Mutating a nanobody against Kinase A inhibitor

The target is the protein Kinase A inhibitor, or possibly one domain of it. The nanobody's site consists of loops rich in proline and phenylalanine, bordered by strands and a helix that carry polar and charged side chains.

Target sequence: MSAAPQWPRIATLGVDGFLISFGDRLSEPANRAALAFRAALDQAGWAGVEETSTSLTSAYLRFDLMSQTHAALRDRLEKLLSTRDWTTASLPEGRRLWRIPTVYGTDQAPQLDEAASAAGLTRDEAIASISATRVRVQTIGFAPGQPYLGELPECWDIPRQTKLSDNVPAGALVVAIRQLVLFSVTTPTGWRHIGQTAFRLFRPEADAPFLLRPGDEVLFTSTTPDKLENMRNNDPDGGATSEVLP

Starting nanobody: QVQLVESGGGLVQAGGSLRLSCAASGFISSNSYMGWYRQAPGKEREFVAAIVLFNDSTYYADSVKGRFTISRDNAKNTVYLQMNSLKPEDTAVYYCAVVGPNGYSSSGYKSYWGQGTQVTVSS

Predicted starting complex, target first:
């Protein structure tokens, strides 16, 4: 454990950005603070702010050097940070709970038994553990609309594979390091492929091309291969439903 | 800030071909896609084609599939739309876009658009 200075910290990032960090490792309070603070930046509407985003434990802000100085914006950031303890802030409004039908294991998701063994669980215990855990979209990264979700129970602190799995399909649910990822596009991965969905995360033809947002919550409900295939063919959302969270 | 410059539009006979280019400047994250959209007079803008920057996966509207091909030059952040077997109904202003997730904006995404290039297909 570091004897390091307290959080939060403000650091410059590049020539026109700030990184506001709430921790150096993932924790629920640090992720909550990042999400809440970024939402507050968006609501503040400061002139010259061109972009805001989050990582797992940080908020990022980019600004127009013609409209703002580093010193002035840092002062505004410090004042906003001092208005409350961000690790206890309410999560942003408009978040949704998604229920996404998922086939666990079978030839559609061939690494369930391997992942369960690594977690010290039976196959049925692994399915029950993951499908009952309400996970949060912690961030979106790498591929369009691709969520990183967590935290899973501690037994799921299992390492990534050393050898990549090839061509893991879009809609795959993969696990490592107490997290899940739902793949938006087909890709190779070091994460273990334990579930498969028919959910399309990325819809370039739609007015709103990305469905999941950081702060949303997801349950990956268990279903059978026959039911999932029926939903894939007959439901554009692959059987997924959602509701607004309070 | 991302800026987009389209080129390659013009007048072409039905059955002909055109190739549009879109050069992007500025940083574009791999979790974005680049795409082409079009807007005919009196109609809403519609999706034409997209390419995912992470792995070059491509997507097409049903109306252009098999006739249009989206591609890119990985070294230059330049996207192309090869339009073959053009029809009068392909007449529109074609816009290049970069679209990325921004789950913290009111819309949940961020987009940058070019000024558009006119394609006119005569019968």
């Amino acid at each position: 454990m570091s004897a390091a200075p307290q959080w939060p910290r403000i650091a410059t990032l590049g020539v026109d950005g700030f990184l506001i960090s709430f921790g150096d490792r993932l924790s629920e309070p640090a992720n909550r603070a990042a999400l809440a603070f970024r939402a507050a930046l968006d609501q503040a509407g400061w002139a010259g702010v061109e972009e805001t985003s989050t990582s797992l434990t940080s908020a990022y802000l980019r600004f127009d050097l013609m409209s703002q100085t580093h010193a002035a914006l840092r002062d505004r950031l410090e004042k906003l940070l001092s208005t409350r303890d961000w690790t206890t802030a309410s999560l942003p409004e408009g978040r949704r709970l998604w229920r996404i039908p998922t086939v666990y294991g079978t030839d559609q998701a061939p690494q369930l038994d391997e992942a369960a063994s690594a977690a010290g669980l039976t196959r049925d215990e692994a399915i029950a553990s993951i499908s009952a855990t309400r996970v949060r979209v912690q961030t979106i990264g790498f591929a369009p609309g691709q969520p990183y979700l967590g935290e899973l129970p501690e037994c799921w602190d299992i390492p990534r594979q050393t050898k990549l799995s090839d061509n893991v399909p879009a809609g795959a649910l993969v696990v490592a390091i107490r997290q899940l990822v739902l793949f938006s596009v087909t890709t190779p991965t070091g994460w273990r492929h334990i579930g498969q969905t028919a959910f399309r995360l990325f819809r370039p033809e739609a007015d709103a091309p990305f469905l999941l947002r950081p702060g949303d919550e997801v349950l990956f409900t268990s279903t059978t291969p026959d039911k999932l295939e029926n939903m894939r063919n007959n439901d554009p959302d692959g059987g997924a439903t959602s509701e607004v969270l309070p | 800030q991302v800026q987009l410059v389209e080129s390659g539009g013009g007048l072409v006979q039905a059955g002909g071909s055109l190739r549009l280019s879109c050069a992007a400047s500025g940083f574009i994250s791999s979790n974005s896609y680049m795409g082409w959209y079009r807007q005919a007079p009196g109609k809403e803008r519609e999706f034409v084609a997209a390419i995912v920057l992470f792995n070059d996966s491509t997507y097409y509207a049903d109306s252009v599939k098999g006739r249009f091909t989206i591609s890119r030059d990985n070294a230059k952040n330049t996207v192309y739309l090869q339009m073959n077997s053009l029809k009068p109904e392909d007449t529109a202003v074609y816009y290049c876009a970069v679209v990325g997730p921004n789950g913290y904006s009111s819309s949940g995404y961020k987009s940058y658009w070019g000024q558009g290039t006119q394609v006119t297909v005569s019968s």

Nothing here is measured in an assay: all structures and effects on binding are a model's predictions. Numbering runs sequentially along each chain, with no antibody numbering scheme. Each candidate is made from and compared with the baseline, the best design so far.

1. What happens with Y33E in CDR1 and G108S in CDR3? Result: Computed binding goes down sharply. Binder Y33 rests against target F202, P204 and F210, while G108 only grazes target F210 and R213. The candidate cannot be placed reliably, so its contacts are unknown. Putting a carboxylate on a nonpolar patch is a likely cause, though G108S may contribute.

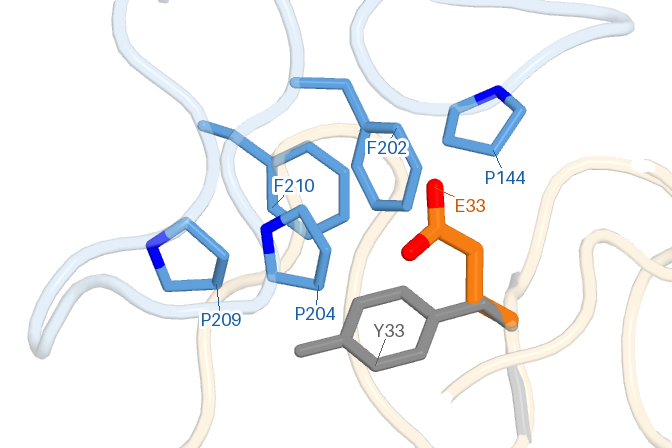
Y33E overlaid on the baseline pose near target F202, P204 and F210, with the old side chain gray, the new one orange and target residues blue. Here and below, any dashes link polar atoms that lie close in one sampled model; a bond that most other predictions lack is treated as absent in the text.

2. How do S105N and Y112F, both in CDR3, fare? Result: Predicted binding is about the same, and the baseline stays. Binder position 105 trades a backbone hydrogen bond to target R213 for a hydrogen bond and packing with target R38, plausibly an even exchange. Position 112 loses a faint contact with target R62, and binder Y59 leaves target P204.

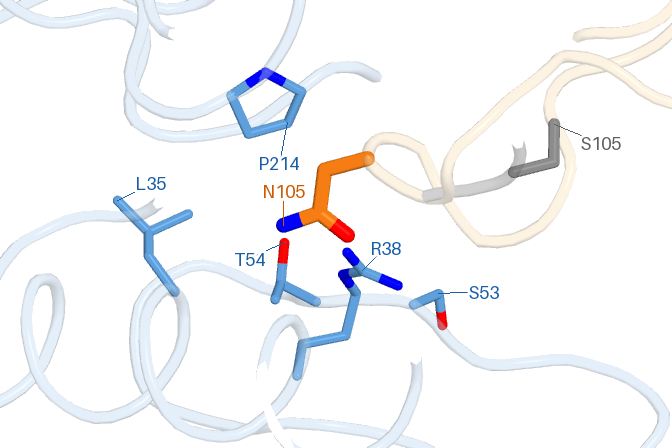
S105N near target R38, S53 and P214, with the old binder overlaid on the new pose.

3. What follows from Y33T in CDR1 with N55Q in CDR2? Result: The candidate is predicted to bind far worse. No dependable pose emerges. Threonine is probably too small to cover target F202, P204 and F210 as the tyrosine ring does, and the longer glutamine may miss the hydrogen bond from binder N55 to the target T186 backbone. The two effects cannot be separated.

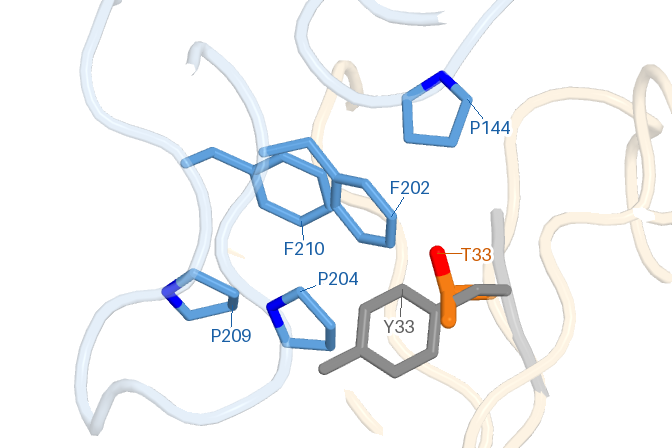
Y33T overlaid on the baseline pose beside target F202, P204 and F210.

4. Do the CDR3 mutations S105D and Y112V alter binding? Result: Computed binding holds level, so neither is kept. Binder D105 lacks the backbone hydrogen bond to target R213 and only brushes target D42, while V112 makes no lasting contact. The R213 bond therefore seems dispensable.

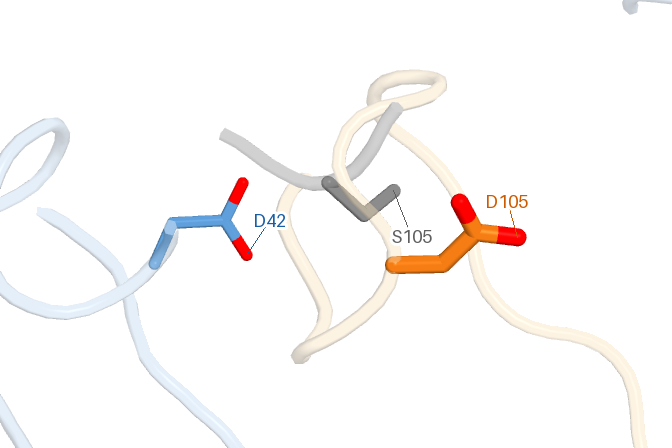
S105D beside target D42.

5. What is the effect of N31S in CDR1 with P101V in CDR3? Result: Expected affinity is essentially unchanged, and the baseline stands. The shorter binder S31 keeps target F142 but gives up A143. Binder V101 keeps target F210 and exchanges I140 for P144, so one nonpolar contact may substitute for another.

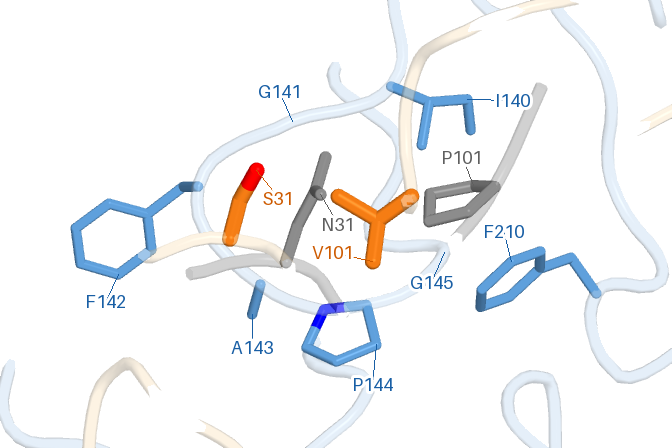
N31S and P101V among target I140, F142, A143, P144 and F210.

6. How does the calculation treat S30G in CDR1 with S105W in CDR3? Result: It disfavors the pair. Binder S30 hydrogen-bonds to the backbone of target F142, whereas glycine, lacking a hydroxyl, holds no contact. The bulky binder W105 loses the bond to target R213 and merely skims target T54 and S55. Since candidate 4 tolerates losing that bond, the missing S30 hydroxyl or the tryptophan's size is the likelier cause.

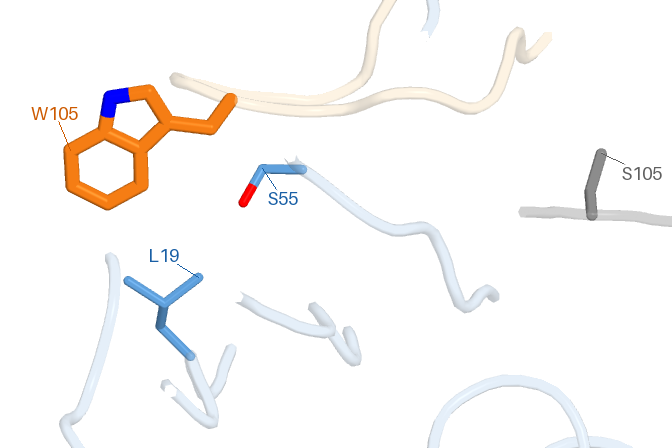
S105W near target L19 and S55, with the old binder overlaid on the new pose.

7. What do S30P in CDR1 and V99L in CDR3 do? Result: They are predicted to impair binding. Proline cannot donate the hydrogen bond to target F142 and only grazes that residue. Binder L99 also loses valine's light contact with target P209 and F210. Either change could be responsible, and proline may additionally constrain CDR1.

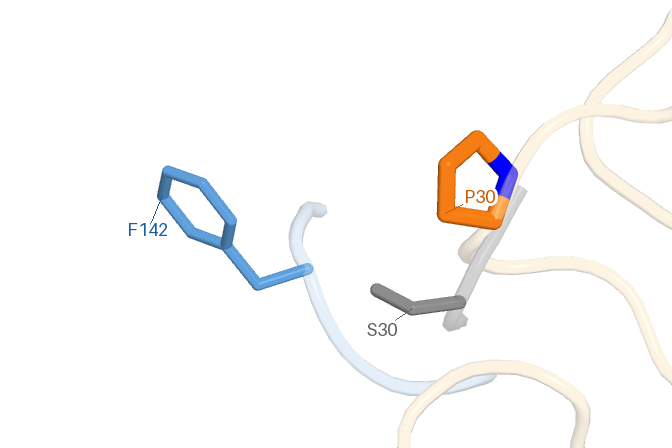
S30P beside target F142.

8. Where do Y104F and Y112D, both in CDR3, leave the design? Result: Computed binding goes down. Binder Y104 lies against target R38, S53 and P214, and its backbone hydrogen-bonds to R38. F104 lies against target R38 and R213 without that bond. Binder D112 loses the slight touch on target R62, while Y33 gains target P144. The cost could come from the rearranged ring or the new negative charge.

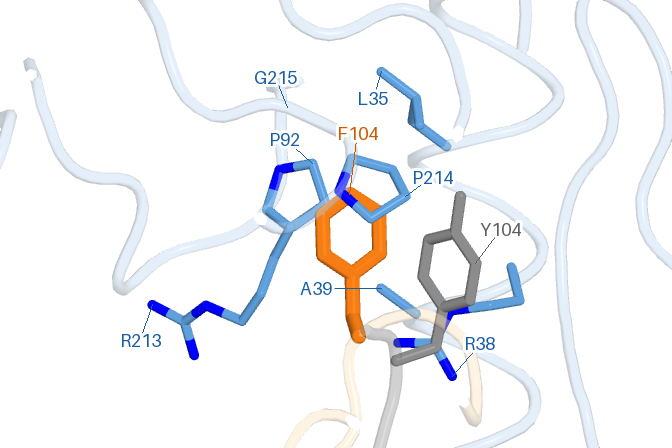
Y104F with target R38, R213 and P214.

9. What if Y112D is paired with Y109D, also in CDR3? Result: The pair is expected to reduce affinity. Binder Y109 covers target P209 and F210 and hydrogen-bonds to the D207 backbone. D109 scarcely reaches P209, and D112 has no stable partner. Binder P101 loses target F210 but gains a backbone bond to G145, Y33 gains target P144, and K110 moves away from target R62. Lost aromatic packing is a plausible cause, but Y112D, shared with candidate 8, is also suspect.

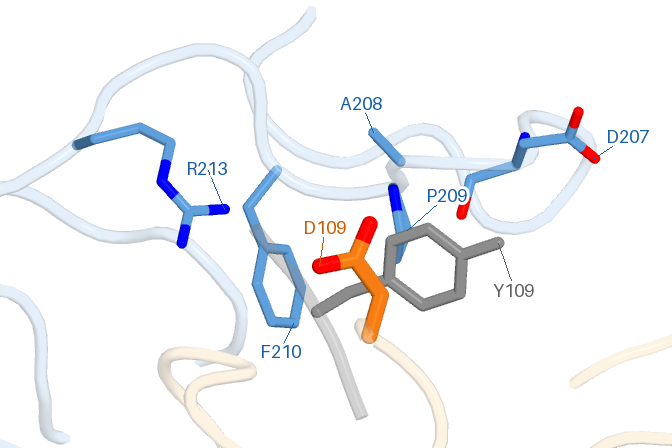
Y109D near target D207, P209 and F210.

10. How does CDR3 respond to Y104S with K110Y? Result: The candidate is predicted to bind about equally well and is not adopted. Binder S104 gives up the tyrosine's contacts and just brushes target D42 and T52. Binder Y110 makes no lasting contact, but the mutation removes a positive charge near target R62. Relieved repulsion may offset lost packing, or both may matter little.

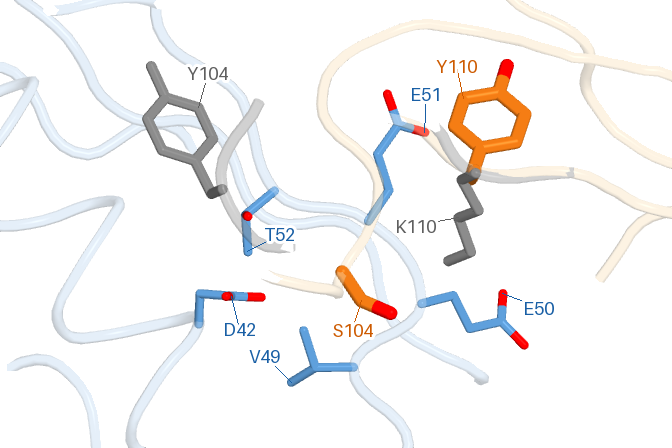
Y104S and K110Y near target D42, E51 and T52, with the old binder overlaid on the new pose.

11. What comes of G103E and Y112L in CDR3? Result: Computed binding hardly moves, and the baseline remains. Binder G103 only grazes target R213 and P214. E103 forms a salt bridge with target R38, packs against R38 and P214, and bonds to R213 through its backbone. Binder L112 loses the faint contact with target R62. The contacts do not explain the flat outcome, although exposed salt bridges often barely repay the cost of shedding water.

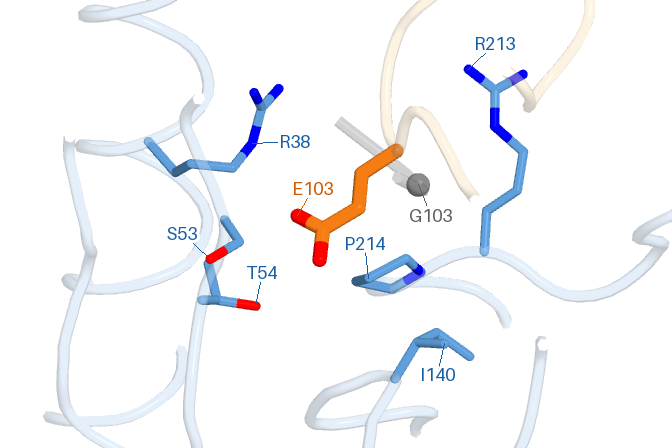
G103E with target R38, R213 and P214.

12. What happens when V99S joins Y104R in CDR3? Result: The candidate is disfavored by the calculation. Binder S99 loses its light nonpolar contacts. Binder R104 leaves target R38 for P209 and sits near the positive target R213. Elsewhere, binder Y109 loses its bond to target D207, and K110 leaves target R62. Repulsion from R213 may disturb the loop, though the polar serine could share the blame.

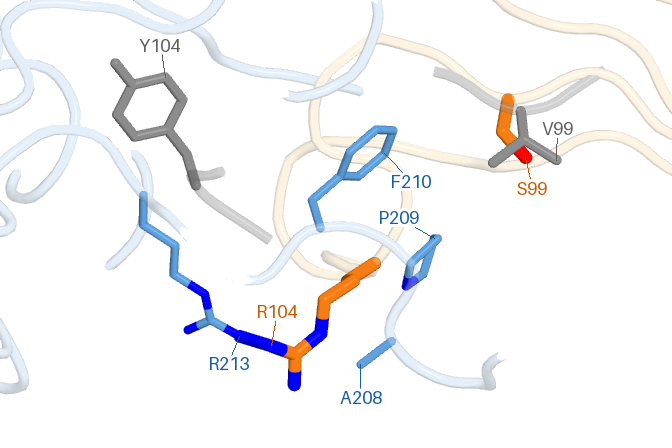
Y104R and V99S near target P209, F210 and R213, with the old binder overlaid on the new pose.

13. How do F54V in CDR2 and P101A in CDR3 fare? Result: Computed binding goes up, and this becomes the baseline. Binder V54 keeps target F142 and A143 but releases V185. Binder A101 loses proline's packing against target I140 and F210, while Y33 gains target P144. Smaller side chains may let the loops settle better, but the contacts alone do not explain the gain, since Y33 also reaches P144 in candidates 8 and 9.

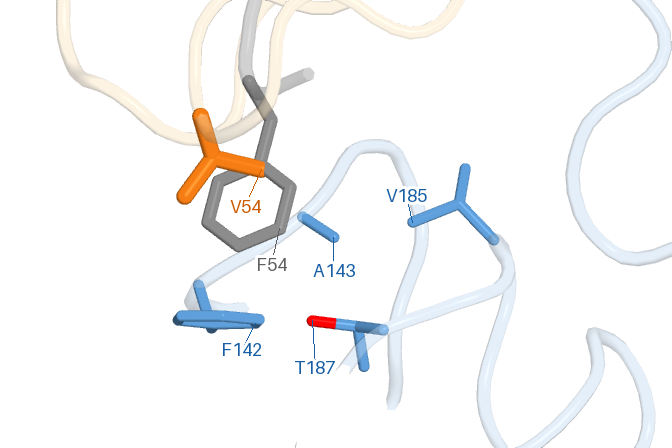
F54V beside target F142, A143 and V185.

14. What is the effect of Y33F in CDR1 with A101V in CDR3? Result: Predicted affinity stays about level, so neither is carried forward. Binder F33 covers the same target residues as tyrosine: P144, F202, P204, P209 and F210. This suggests that the ring matters more than its hydroxyl. Binder V101 adds packing against target I140 and F210, and S30 recovers its bond to target F142, absent in this baseline, without a net benefit.

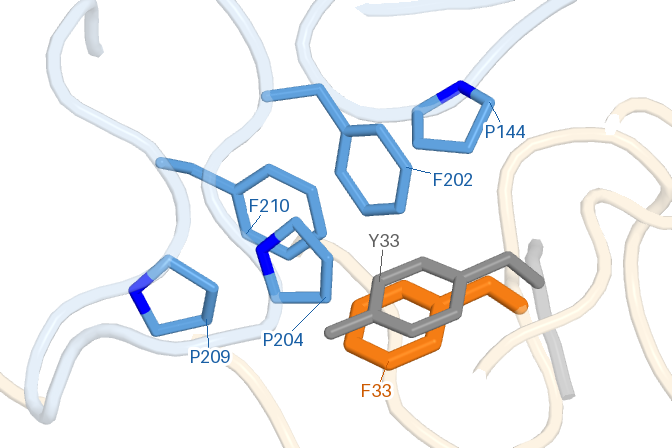
Y33F among target P144, F202, P204, P209 and F210.

15. What do V99I and G103A in CDR3 do? Result: They are predicted to improve binding, and both enter the baseline. Binder I99 keeps valine's contact with target F210. Binder A103 packs against target E51, whereas glycine only grazes target S53. Binder S30 and N102 gain hydrogen bonds to the backbones of target F142 and T54, respectively, and N55 gains packing against target V185. Binder Y37 loses its bond to target P204, and Y109 leaves target P209. The slightly larger side chains may reseat CDR3, though neither can be credited alone.

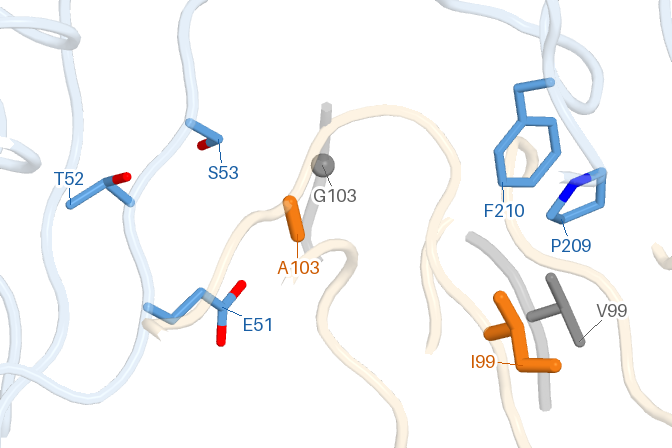
G103A and V99I with target E51, S53 and F210.

16. What follows from A103V and Y109I in CDR3? Result: Computed binding is much the same, and the baseline is retained. Binder V103 still meets target E51, and I109 still meets target F210, suggesting that an aliphatic side chain can replace this ring. Binder S30 and N31 lose their bonds to the target backbone, perhaps balanced by K110 moving away from target R62.

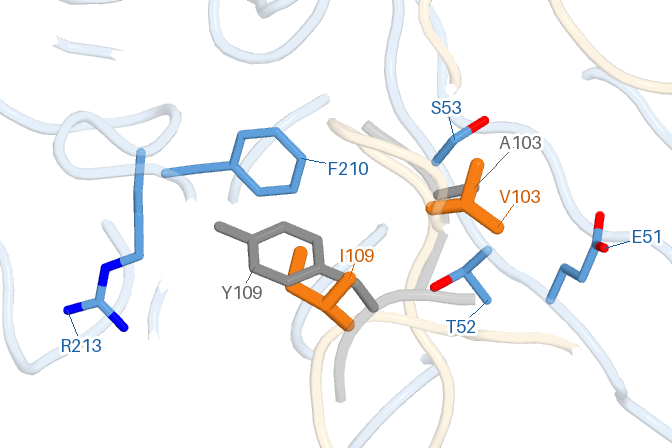
A103V and Y109I near target E51 and F210.

The best design is candidate 15, which carries F54V, V99I, P101A and G103A and is predicted to bind far better than the starting nanobody.

Final sequence: QVQLVESGGGLVQAGGSLRLSCAASGFISSNSYMGWYRQAPGKEREFVAAIVLVNDSTYYADSVKGRFTISRDNAKNTVYLQMNSLKPEDTAVYYCAVIGANAYSSSGYKSYWGQGTQVTVSS

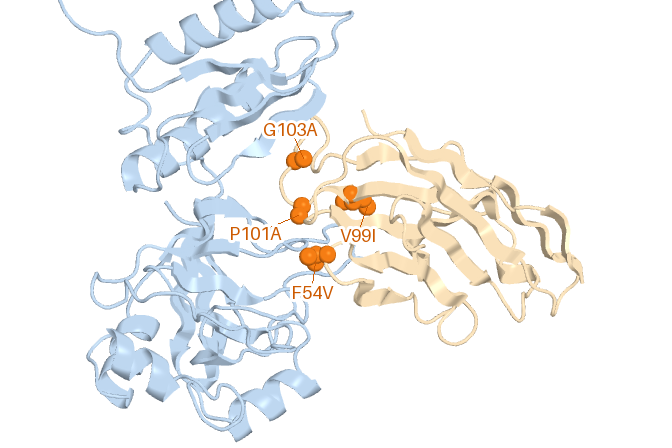
The whole final complex, with the target pale blue, the binder pale orange and the side chains that differ from the start as orange spheres.

The predictions favor a binder that covers the target's nonpolar loops. An aromatic ring at binder position 33, tyrosine or phenylalanine, spans target P144, F202, P204, P209 and F210. Binder F47, A50, V52 and Y59 share that patch, although no candidate tests them. Nonpolar side chains at binder 99 and 109 meet target F210, with isoleucine suiting 99 and either tyrosine or isoleucine serving at 109.

Around this core, the calculation favors modest nonpolar side chains, introduced as pairs: V54 with A101, and I99 with A103. Short polar residues at binder 30, 31, 55 and 102 supply hydrogen bonds to the target backbone. Positions 105 and 112 tolerate several substitutions in the starting design, although Y112 bonds to target E51 and R62 in the final one.

The predictions argue most strongly against candidates with glutamate or threonine at binder 33. They also disfavor those with glycine or proline at 30, leucine or serine at 99, phenylalanine or arginine at 104, tryptophan at 105, or aspartate at 109 or 112. Each warning rests on paired mutations, so individual blame is uncertain. Added contacts, even a salt bridge to target R38, do not necessarily raise predicted affinity.